The target is a bacterial ACB domain-containing protein: MNLDDNFKSAADRATKLPKRPPNDILLQLYALYKQGNEGDVTGDRPGFADFEGRAKFDAWNKIKGKSNDEAKQEYISLVEKLEQEAAG

The starting design is a 93-residue minibinder: DTLSERLYSLIQRFLDILQDLDDGLSESTAITIIAMSKELENISEDDTGDLIEIARTLLPYASKIVKKSGNGEEIEKLYKEMEELLELIEKED

Predicted structure:
């Protein structure tokens, strides 16, 4: 299976985890998914009242410069780690 | 304690409880809760306007959790206390 197939599979499996990941891990998953699909974050940081938007922007901006393929691999690894923790 | 200081403490307690909840939250809701907690770290207890903004954002999430959760007695008590405090603050302004 190629990287893109594994990434799509991981994204599907992430929606089916038996427990919701910790909140900071949710942001990490979001950021890696966006970096993998779209590359570096663009635009301005959202305004104060957009709390979710600011958190998502900040998480994505933190990994700015990471290649799409590297982000996809890290996404896959994080999902696999979460699946392994749910099995234990 | 000023009303603003009471609101800050109540928001902090509420967010701490909500962040520890393991059930019923959508991804969007969970992210919003952690985002509000991070923003609170940078807000003074005297910053009434920002505190009201956070509290008003928080209340709809708390309302959903109170309706769904069997462990909601503490959350329900905090929700009602926050509503009353916000009404008091807005009337006193």
């Amino acid at each position: 299976m190629n990287l893109d197939d594994n990434f799509k599979s991981a994204a599907d499996r992430a929606t089916k985890l038996p427990k919701r990941p910790p909140n900071d891990i949710l942001l990490q998953l979001y950021a890696l998914y966006k970096q993998g699909n779209e590359g570096d974050v663009t635009g301005d940081r959202p305004g104060f009242a957009d709390f979710e938007g600011r958190a998502k922007f900040d998480a994505w901006n933190k990994i700015k410069g990471k290649s799409n393929d590297e982000a996809k691999q890290e996404y896959i690894s994080l999902v696999e780690k979460l699946e392994q923790e749910a099995a234990g | 304690d000023t009303l603003s200081e009471r609101l800050y403490s109540l928001i902090q307690r509420f967010l701490d409880i909500l962040q520890d909840l393991d059930d019923g939250l959508s991804e969007s809701t969970a992210i919003t809760i952690i985002a509000m907690s991070k923003e609170l770290e940078n807000i003074s207890e005297d910053d009434t306007g920002d505190l009201i903004e956070i509290a008003r954002t928080l209340l709809p999430y708390a309302s959903k959790i109170v309706k769904k959760s069997g462990n909601g007695e503490e959350i329900e008590k905090l929700y009602k206390e926050m509503e009353e405090l916000l009404e008091l603050i807005e009337k006193e302004d």

The target site combines helical residues (Asn23, Asp24, Leu26, Leu27, Phe51, Glu52, Arg54, Ala55, Lys56, Asp58) with loop residues (Arg20, Pro21, Pro22, Arg45, Phe48, Ala49). The binder meets it mainly through its second and third helices. All structures are modelled, and each verdict on binding is a prediction from the modelled interface, not a measurement. Each step makes replacements in the reference, the best design so far, and is judged against it.

## Step 1

What follows from L21E, E27L, M36L and I43L together? Binder Leu21 grazes target Arg20, while Glu27, Met36 and Ile43 rest against target Leu26, Phe51 and Phe48, respectively.

Computed binding goes down sharply, and the starting design remains the reference. The variant has no reliable placement on the target, so its contacts cannot show which replacement is responsible.

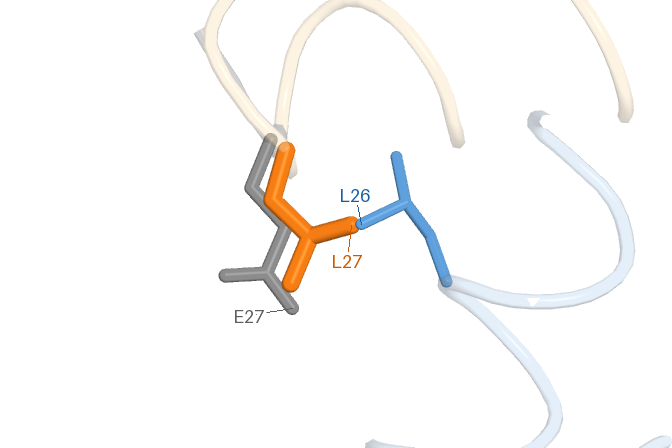
E27L beside target Leu26, overlaid on the earlier pose, with the old side chain gray, the new one orange and target residues blue. Each close-up shows one of several predicted models, with close polar atoms joined by dashes; the text counts only contacts that most of the models share.

## Step 2

How do L25M and A30G fare? Binder Leu25, in a loop, brushes target Arg20, and Ala30 in helix 2 lies against it.

The pair is expected to enhance affinity and becomes the reference. Met25 still only brushes the arginine, but binder Gly30 gains a backbone hydrogen bond to target Asn23, and binder Ser26 gains one to target Arg20. Losing a methyl group may let the backbone approach, though neither replacement is tested alone.

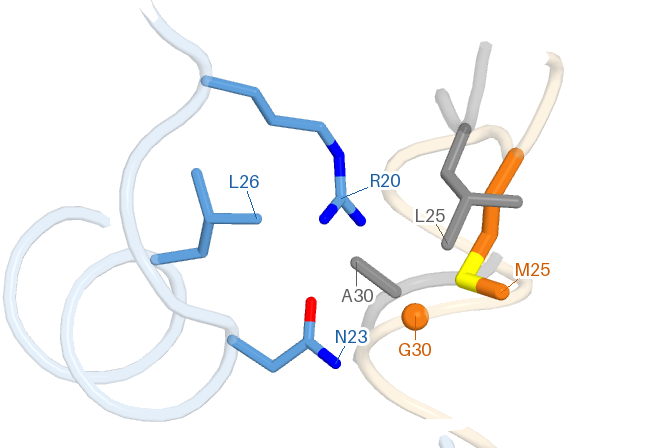
A30G and L25M with target Arg20, Asn23 and Leu26.

## Step 3

What does M36A do to a helix 2 residue that leans on target Phe51?

It is expected to hurt, and Met36 stays. Ala36 still touches the ring, joined by binder Thr32, while binder Ser26 loses its hydrogen bond to target Arg20. A methyl group probably covers the aromatic surface less well than methionine does.

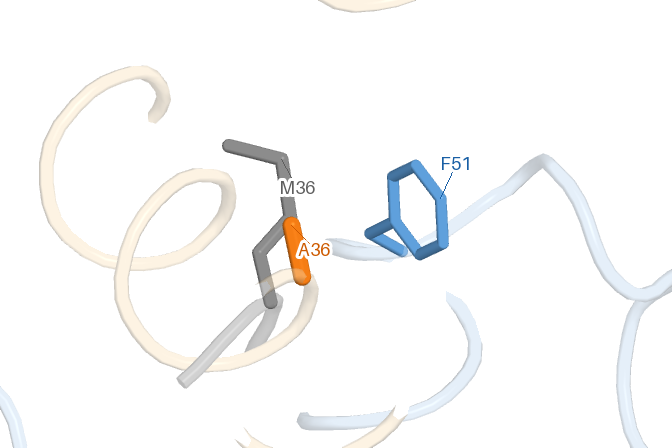
M36A with target Phe51.

## Step 4

Binder Ile43 sits in a loop against target Phe48. What happens with I43F?

Computed binding goes down, so the reference keeps isoleucine. Phe43 meets the target ring, but binder Glu39 and Asp50 lose touch with it. The bulkier side chain may crowd its neighbours away from a shared surface.

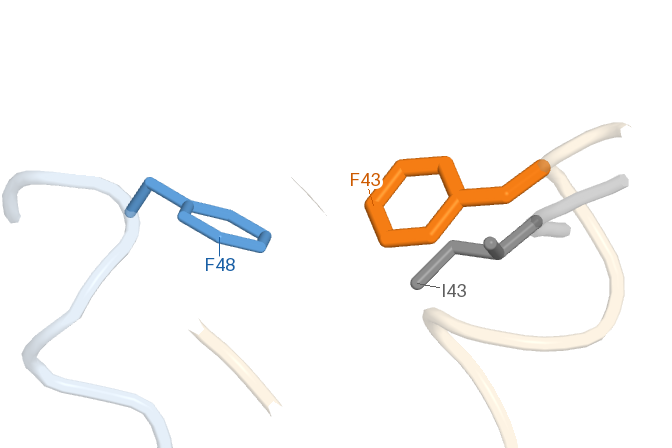
I43F with target Phe48.

## Step 5

What is the effect of I34Y, where the helix 2 isoleucine contacts target Asn23?

This replacement is expected to help and is carried forward. Tyr34 reaches target Asn23, Asp24 and Leu27, and a broad ring with a polar tip plausibly suits that mixed surface. Elsewhere, binder Glu27 meets target Arg20 as Ser26 loses its bond there, and binder Glu39 leaves target Phe48 and nears the like-charged Asp58.

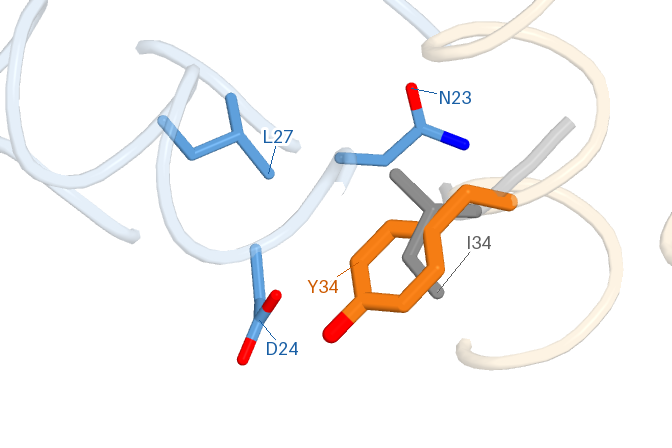
I34Y with target Asn23, Asp24 and Leu27.

## Step 6

Binder Asp22, in a loop, has no lasting contact with the target. What does D22Y change?

Predicted affinity is about the same, and the reference is retained. Tyr22 lies against target Arg20 and Asn23 and forms a backbone hydrogen bond to Arg20. Binder Ser26 regains its bond to that arginine, while Glu27 loses contact with it. The contacts do not explain why these additions bring no clear gain.

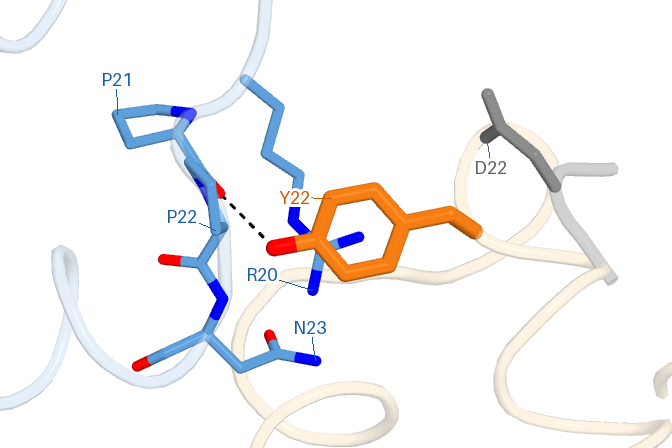
D22Y with target Arg20, Pro21, Pro22 and Asn23.

## Step 7

How does the binder respond to I31V, I43D, D50N and E53D? Its Ile31 touches target Leu26 and Glu52. Ile43, Asp50 and Glu53 surround target Phe48, with Glu53 also reaching Ala49.

The set is expected to reduce affinity and is dropped. Val31 contacts target Leu26 and Leu27. Asn50 and Asp53 stay on target Phe48, but Asp43 hardly reaches it. Thinner nonpolar cover around that ring is one possible cause among several.

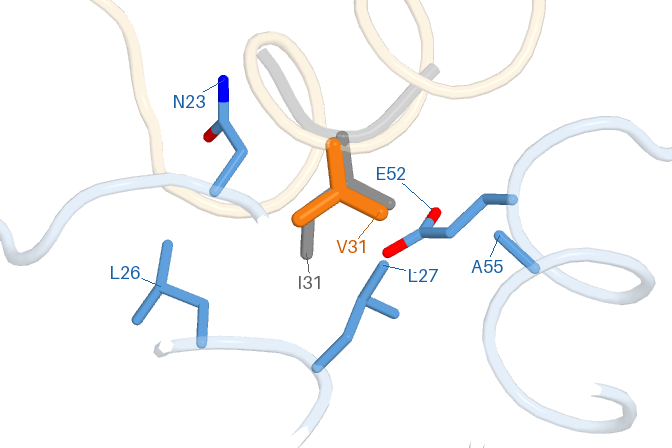
I31V with target Leu26, Leu27 and Glu52.

## Step 8

What comes of S26G, E27R, E53F and I54A? Binder Ser26 skims target Arg20, and Glu27 touches Arg20 and Leu26. In helix 3, Glu53 contacts target Phe48 and Ala49, and Ile54 spans Phe48 and Phe51.

Computed binding falls steeply, leaving the reference unchanged. The Gly26 backbone hydrogen-bonds to target Arg20, and Arg27 bonds to the target's Ala14 backbone while keeping Leu26. Phe53 retains target Phe48, but Ala54 only grazes Phe51. Lost packing at position 54 may outweigh the new bonds, although it is not tested separately.

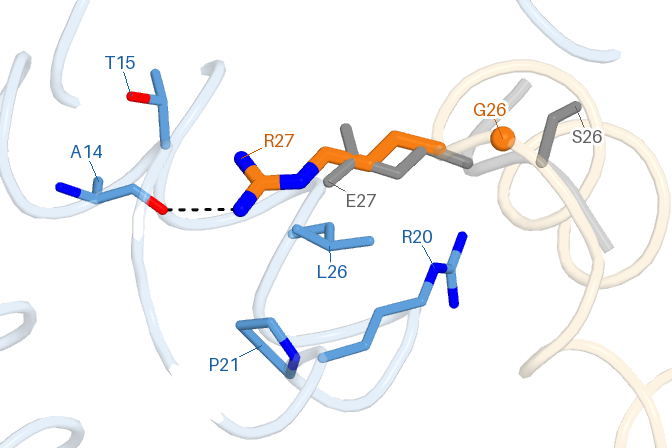
E27R and S26G with target Ala14, Arg20 and Leu26.

## Step 9

Binder Ile31 lies against target Leu26 and Glu52. How does I31F compare?

It is expected to hurt badly, and isoleucine stays. Phe31 touches target Asn23, Leu27, Glu52 and Lys56. Binder Glu27 gains a salt bridge to target Arg20 but leaves Leu26, and binder Ser28 loses its hydrogen bond to target Glu52. The ring may be too large here, dislodging the start of helix 2.

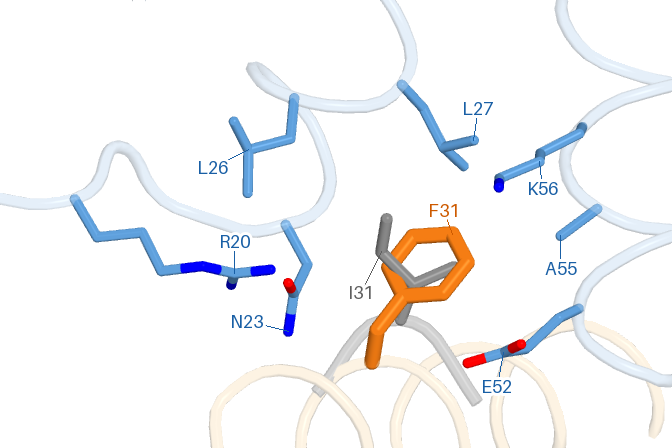
I31F with target Asn23, Leu27, Glu52 and Lys56.

## Step 10

What does D50K do in helix 3, where the aspartate touches target Phe48?

Computed binding goes up, and the variant becomes the reference. Lys50 keeps the contact, perhaps because its long hydrocarbon stem suits an aromatic face, which could also explain the gain. Binder Glu39 returns to target Phe48 and moves away from Asp58, while binder Glu53 releases target Ala49.

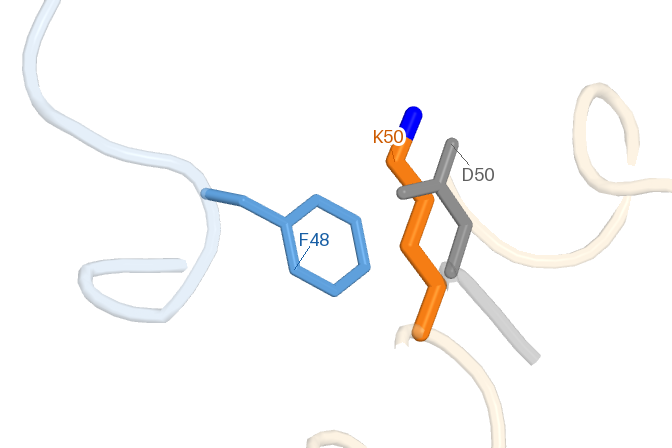
D50K with target Phe48.

## Step 11

What about F14L, D22Y, A35G and G72N? Binder Phe14 and Gly72 make no persistent target contact. Asp22 now holds target Arg20 through a salt bridge and a backbone hydrogen bond, and Ala35 rests on target Phe51.

Together they are expected to enhance affinity, and all are carried forward. Tyr22 keeps the backbone bond and lies along target Arg20, Pro21 and Pro22, while binder Ser26 bonds to Arg20 again. Gly35 lightly touches target Phe51 and Ala55, and Leu14 and Asn72 stay off the interface. Aromatic rings often sit well on prolines, but D22Y alone was neutral earlier, so the credit belongs to the group.

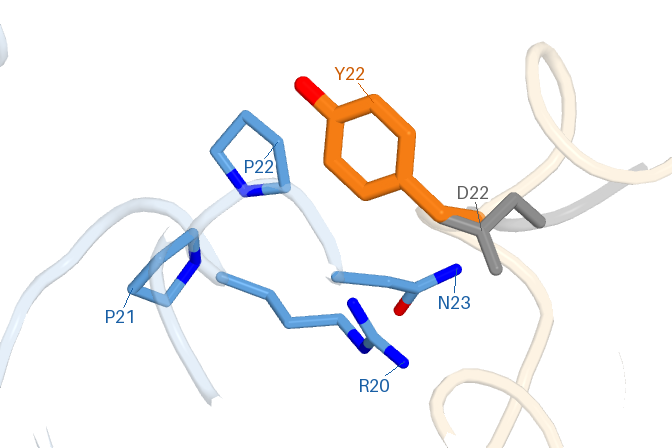
D22Y with target Arg20, Pro21, Pro22 and Asn23.

## Step 12

How do Y22E, Y34F, M36F and E39D fare? Binder Tyr22 covers the target's Arg20–Pro22 loop, Tyr34 meets Asn23, Asp24 and Leu27, and Met36 meets Phe51. Binder Glu39 forms salt bridges with target Arg45 and Arg54, touches Phe48 and Phe51, and sits near Asp58.

A large drop in affinity is predicted, and the set is discarded. No dependable bound arrangement emerges, so the cause cannot be traced to any one replacement.

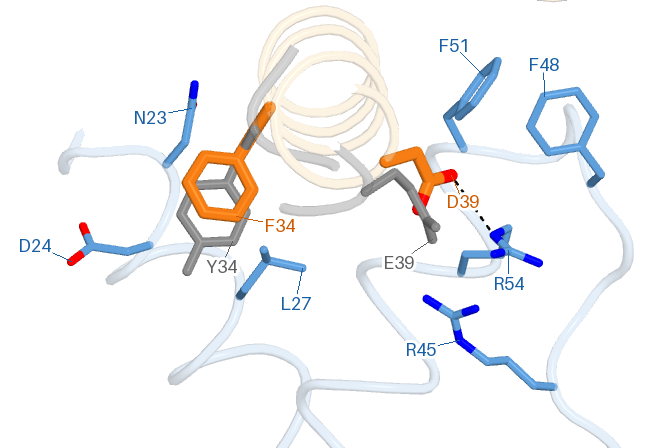
E39D and Y34F with target Asn23, Asp24, Leu27, Arg45, Phe48, Phe51 and Arg54.

## Step 13

In the current reference, binder Met36 still leans on target Phe51. What does M36A do here?

Computed binding goes down again, and methionine is kept. Ala36 remains against the ring, but binder Tyr22 slips from target Pro21 and Pro22 toward Asn23. The repeat suggests that touching Phe51 is not enough, and that side-chain length matters.

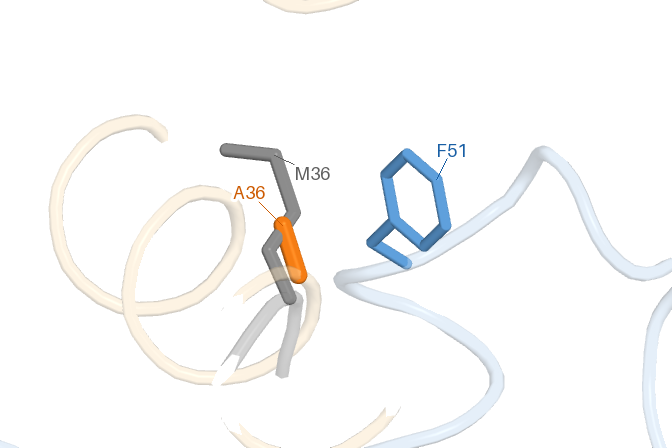
M36A with target Phe51.

## Step 14

What results from Y22R, D23P, G30F and E39D? Binder Tyr22 lines the target's Arg20–Pro22 loop, Asp23 brushes Arg20, and the Gly30 backbone bonds to Asn23. Binder Glu39 pairs with target Arg45 and Arg54 and touches Phe48 and Phe51.

The combination is expected to reduce affinity greatly and is not kept. Arg22 scarcely meets target Arg20, Pro23 has no stable contact, and binder Ser26 loses its bond. Phe30 keeps the backbone bond and presses on target Arg20. Asp39 preserves both salt bridges but loses target Phe48. Added positive charge and bulk near Arg20 may both contribute.

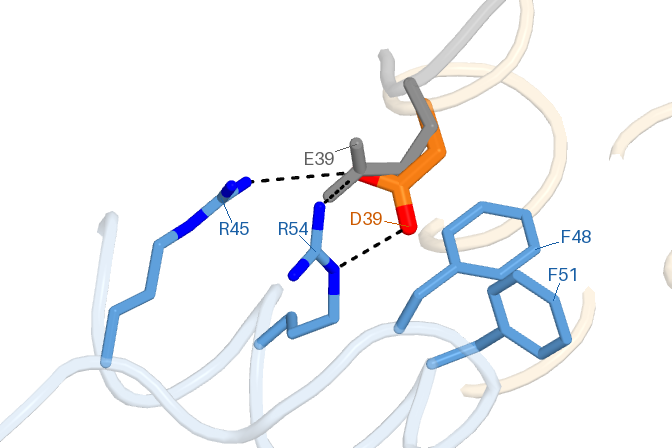
E39D with target Arg45, Phe48, Phe51 and Arg54.

## Step 15

What is the effect of L15I with E27P? Binder Leu15 in helix 1 makes no regular target contact, and Glu27 rests against target Leu26.

The pair is expected to hurt, so the reference stands. Ile15 stays off the interface, and Pro27 only skims target Arg20 and Leu26. Binder Tyr22 loses its bond to target Arg20 and its contact with Pro21. Proline's rigidity may reshape the preceding binder loop.

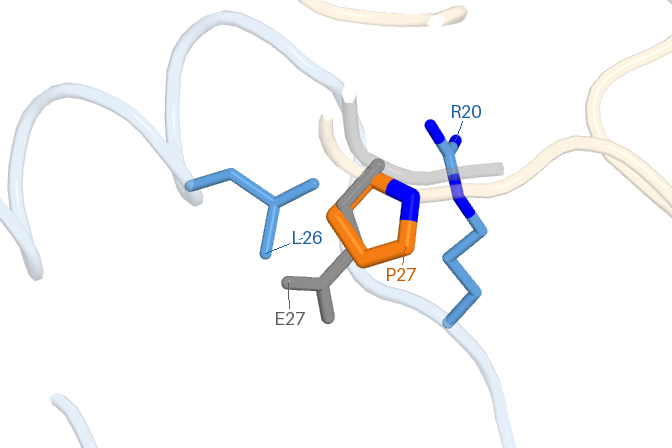
E27P with target Arg20 and Leu26.

## Step 16

And E27P with L78H? Binder Glu27 contacts target Leu26, while Leu78 in helix 4 has no consistent target contact.

Computed binding goes down, and neither replacement is adopted. His78 stays off the interface, Pro27 again makes only glancing contact, and binder Tyr22 suffers the same losses. The shared pattern points to the proline, though it is never tested alone.

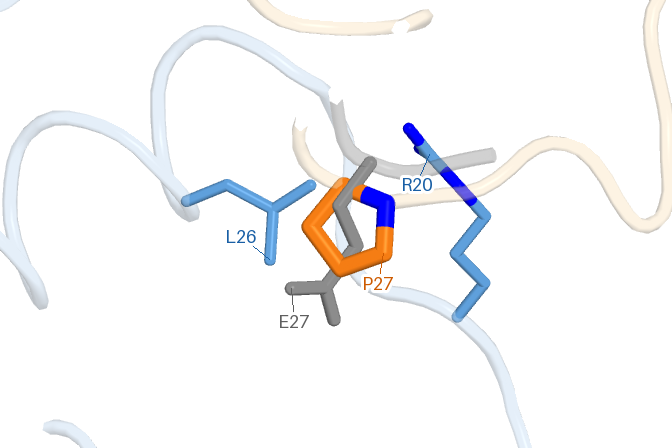
E27P with target Arg20 and Leu26.

## Step 17

Binder Tyr34 spreads over target Asn23, Asp24 and Leu27. What does Y34D do?

It is expected to reduce affinity, and tyrosine stays. Asp34 hydrogen-bonds to target Asn23 but no longer reaches Asp24 or Leu27, and binder Tyr22 stops lying along the target's Arg20–Pro22 loop. The new bond probably cannot replace the ring's coverage, and a negative charge near target Asp24 may add to the cost.

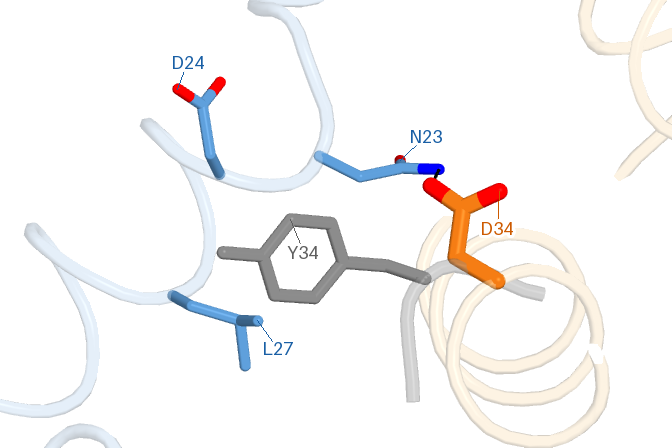
Y34D with target Asn23, Asp24 and Leu27.

## Step 18

How does M36Q fare, given that binder Met36 sits against target Phe51?

Computed binding goes down, and the reference is unchanged. Gln36 still touches the ring, but binder Tyr22 and Met25 lose their backbone bonds to target Arg20. Glutamine has similar length but a polar end, so, together with the alanine results, this suggests that both reach and nonpolar character matter.

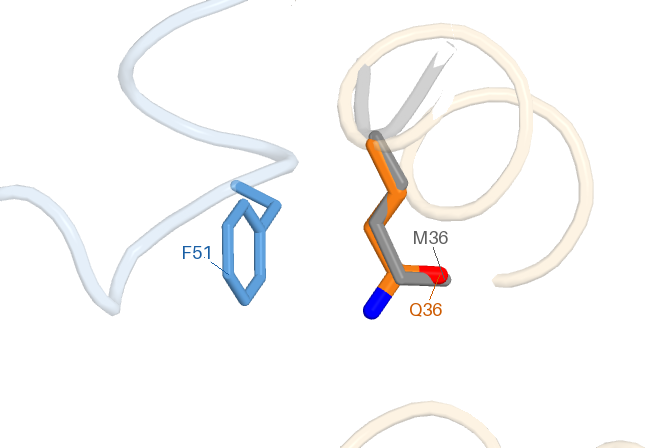
M36Q with target Phe51.

## The resulting design

The best design comes from step 11 and carries F14L, D22Y, L25M, A30G, I34Y, A35G, D50K and G72N. Its interface is modelled with confidence, and its predicted binding is far better than the starting design's.

Its sequence is: DTLSERLYSLIQRLLDILQDLYDGMSESTGITIYGMSKELENISEDDTGKLIEIARTLLPYASKIVKKSGNNEEIEKLYKEMEELLELIEKED

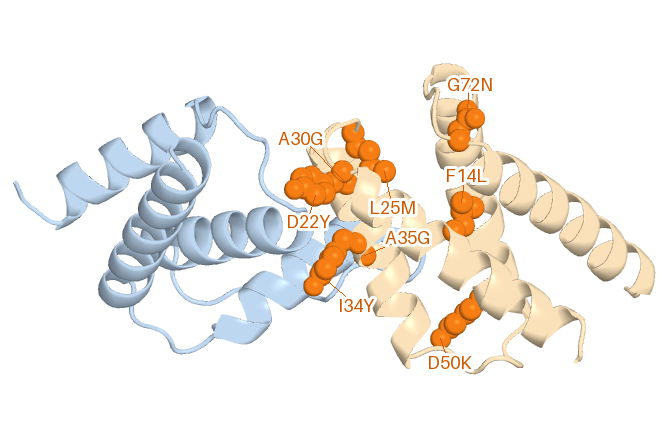
The final complex, with the target pale blue, the binder pale orange and side chains that differ from the start as orange spheres.

## What this target wants

The predictions favor nonpolar cover for target Phe48 and Phe51: long, flexible methionine at binder position 36, isoleucine at 43 and lysine at 50. Binder Glu53, Ile54 and Thr57 complete that patch, and Glu39 pairs with target Arg45 and Arg54, although none of these is tested alone.

Along target Asn23, Asp24 and Leu27, the predictions favor broad Tyr34, with moderately sized Ile31 nearby and binder Ser28 bonded to target Glu52. The backbones of binder Tyr22, Met25 and Ser26 hold target Arg20, and that of Gly30 holds Asn23. The replacements at 22, 25 and 30 show a predicted benefit only in combinations.

The predictions argue against phenylalanine at binder positions 31 and 43, alanine or glutamine at 36, aspartate at 34 and probably proline at 27. A new contact seems worth little when it displaces its neighbours.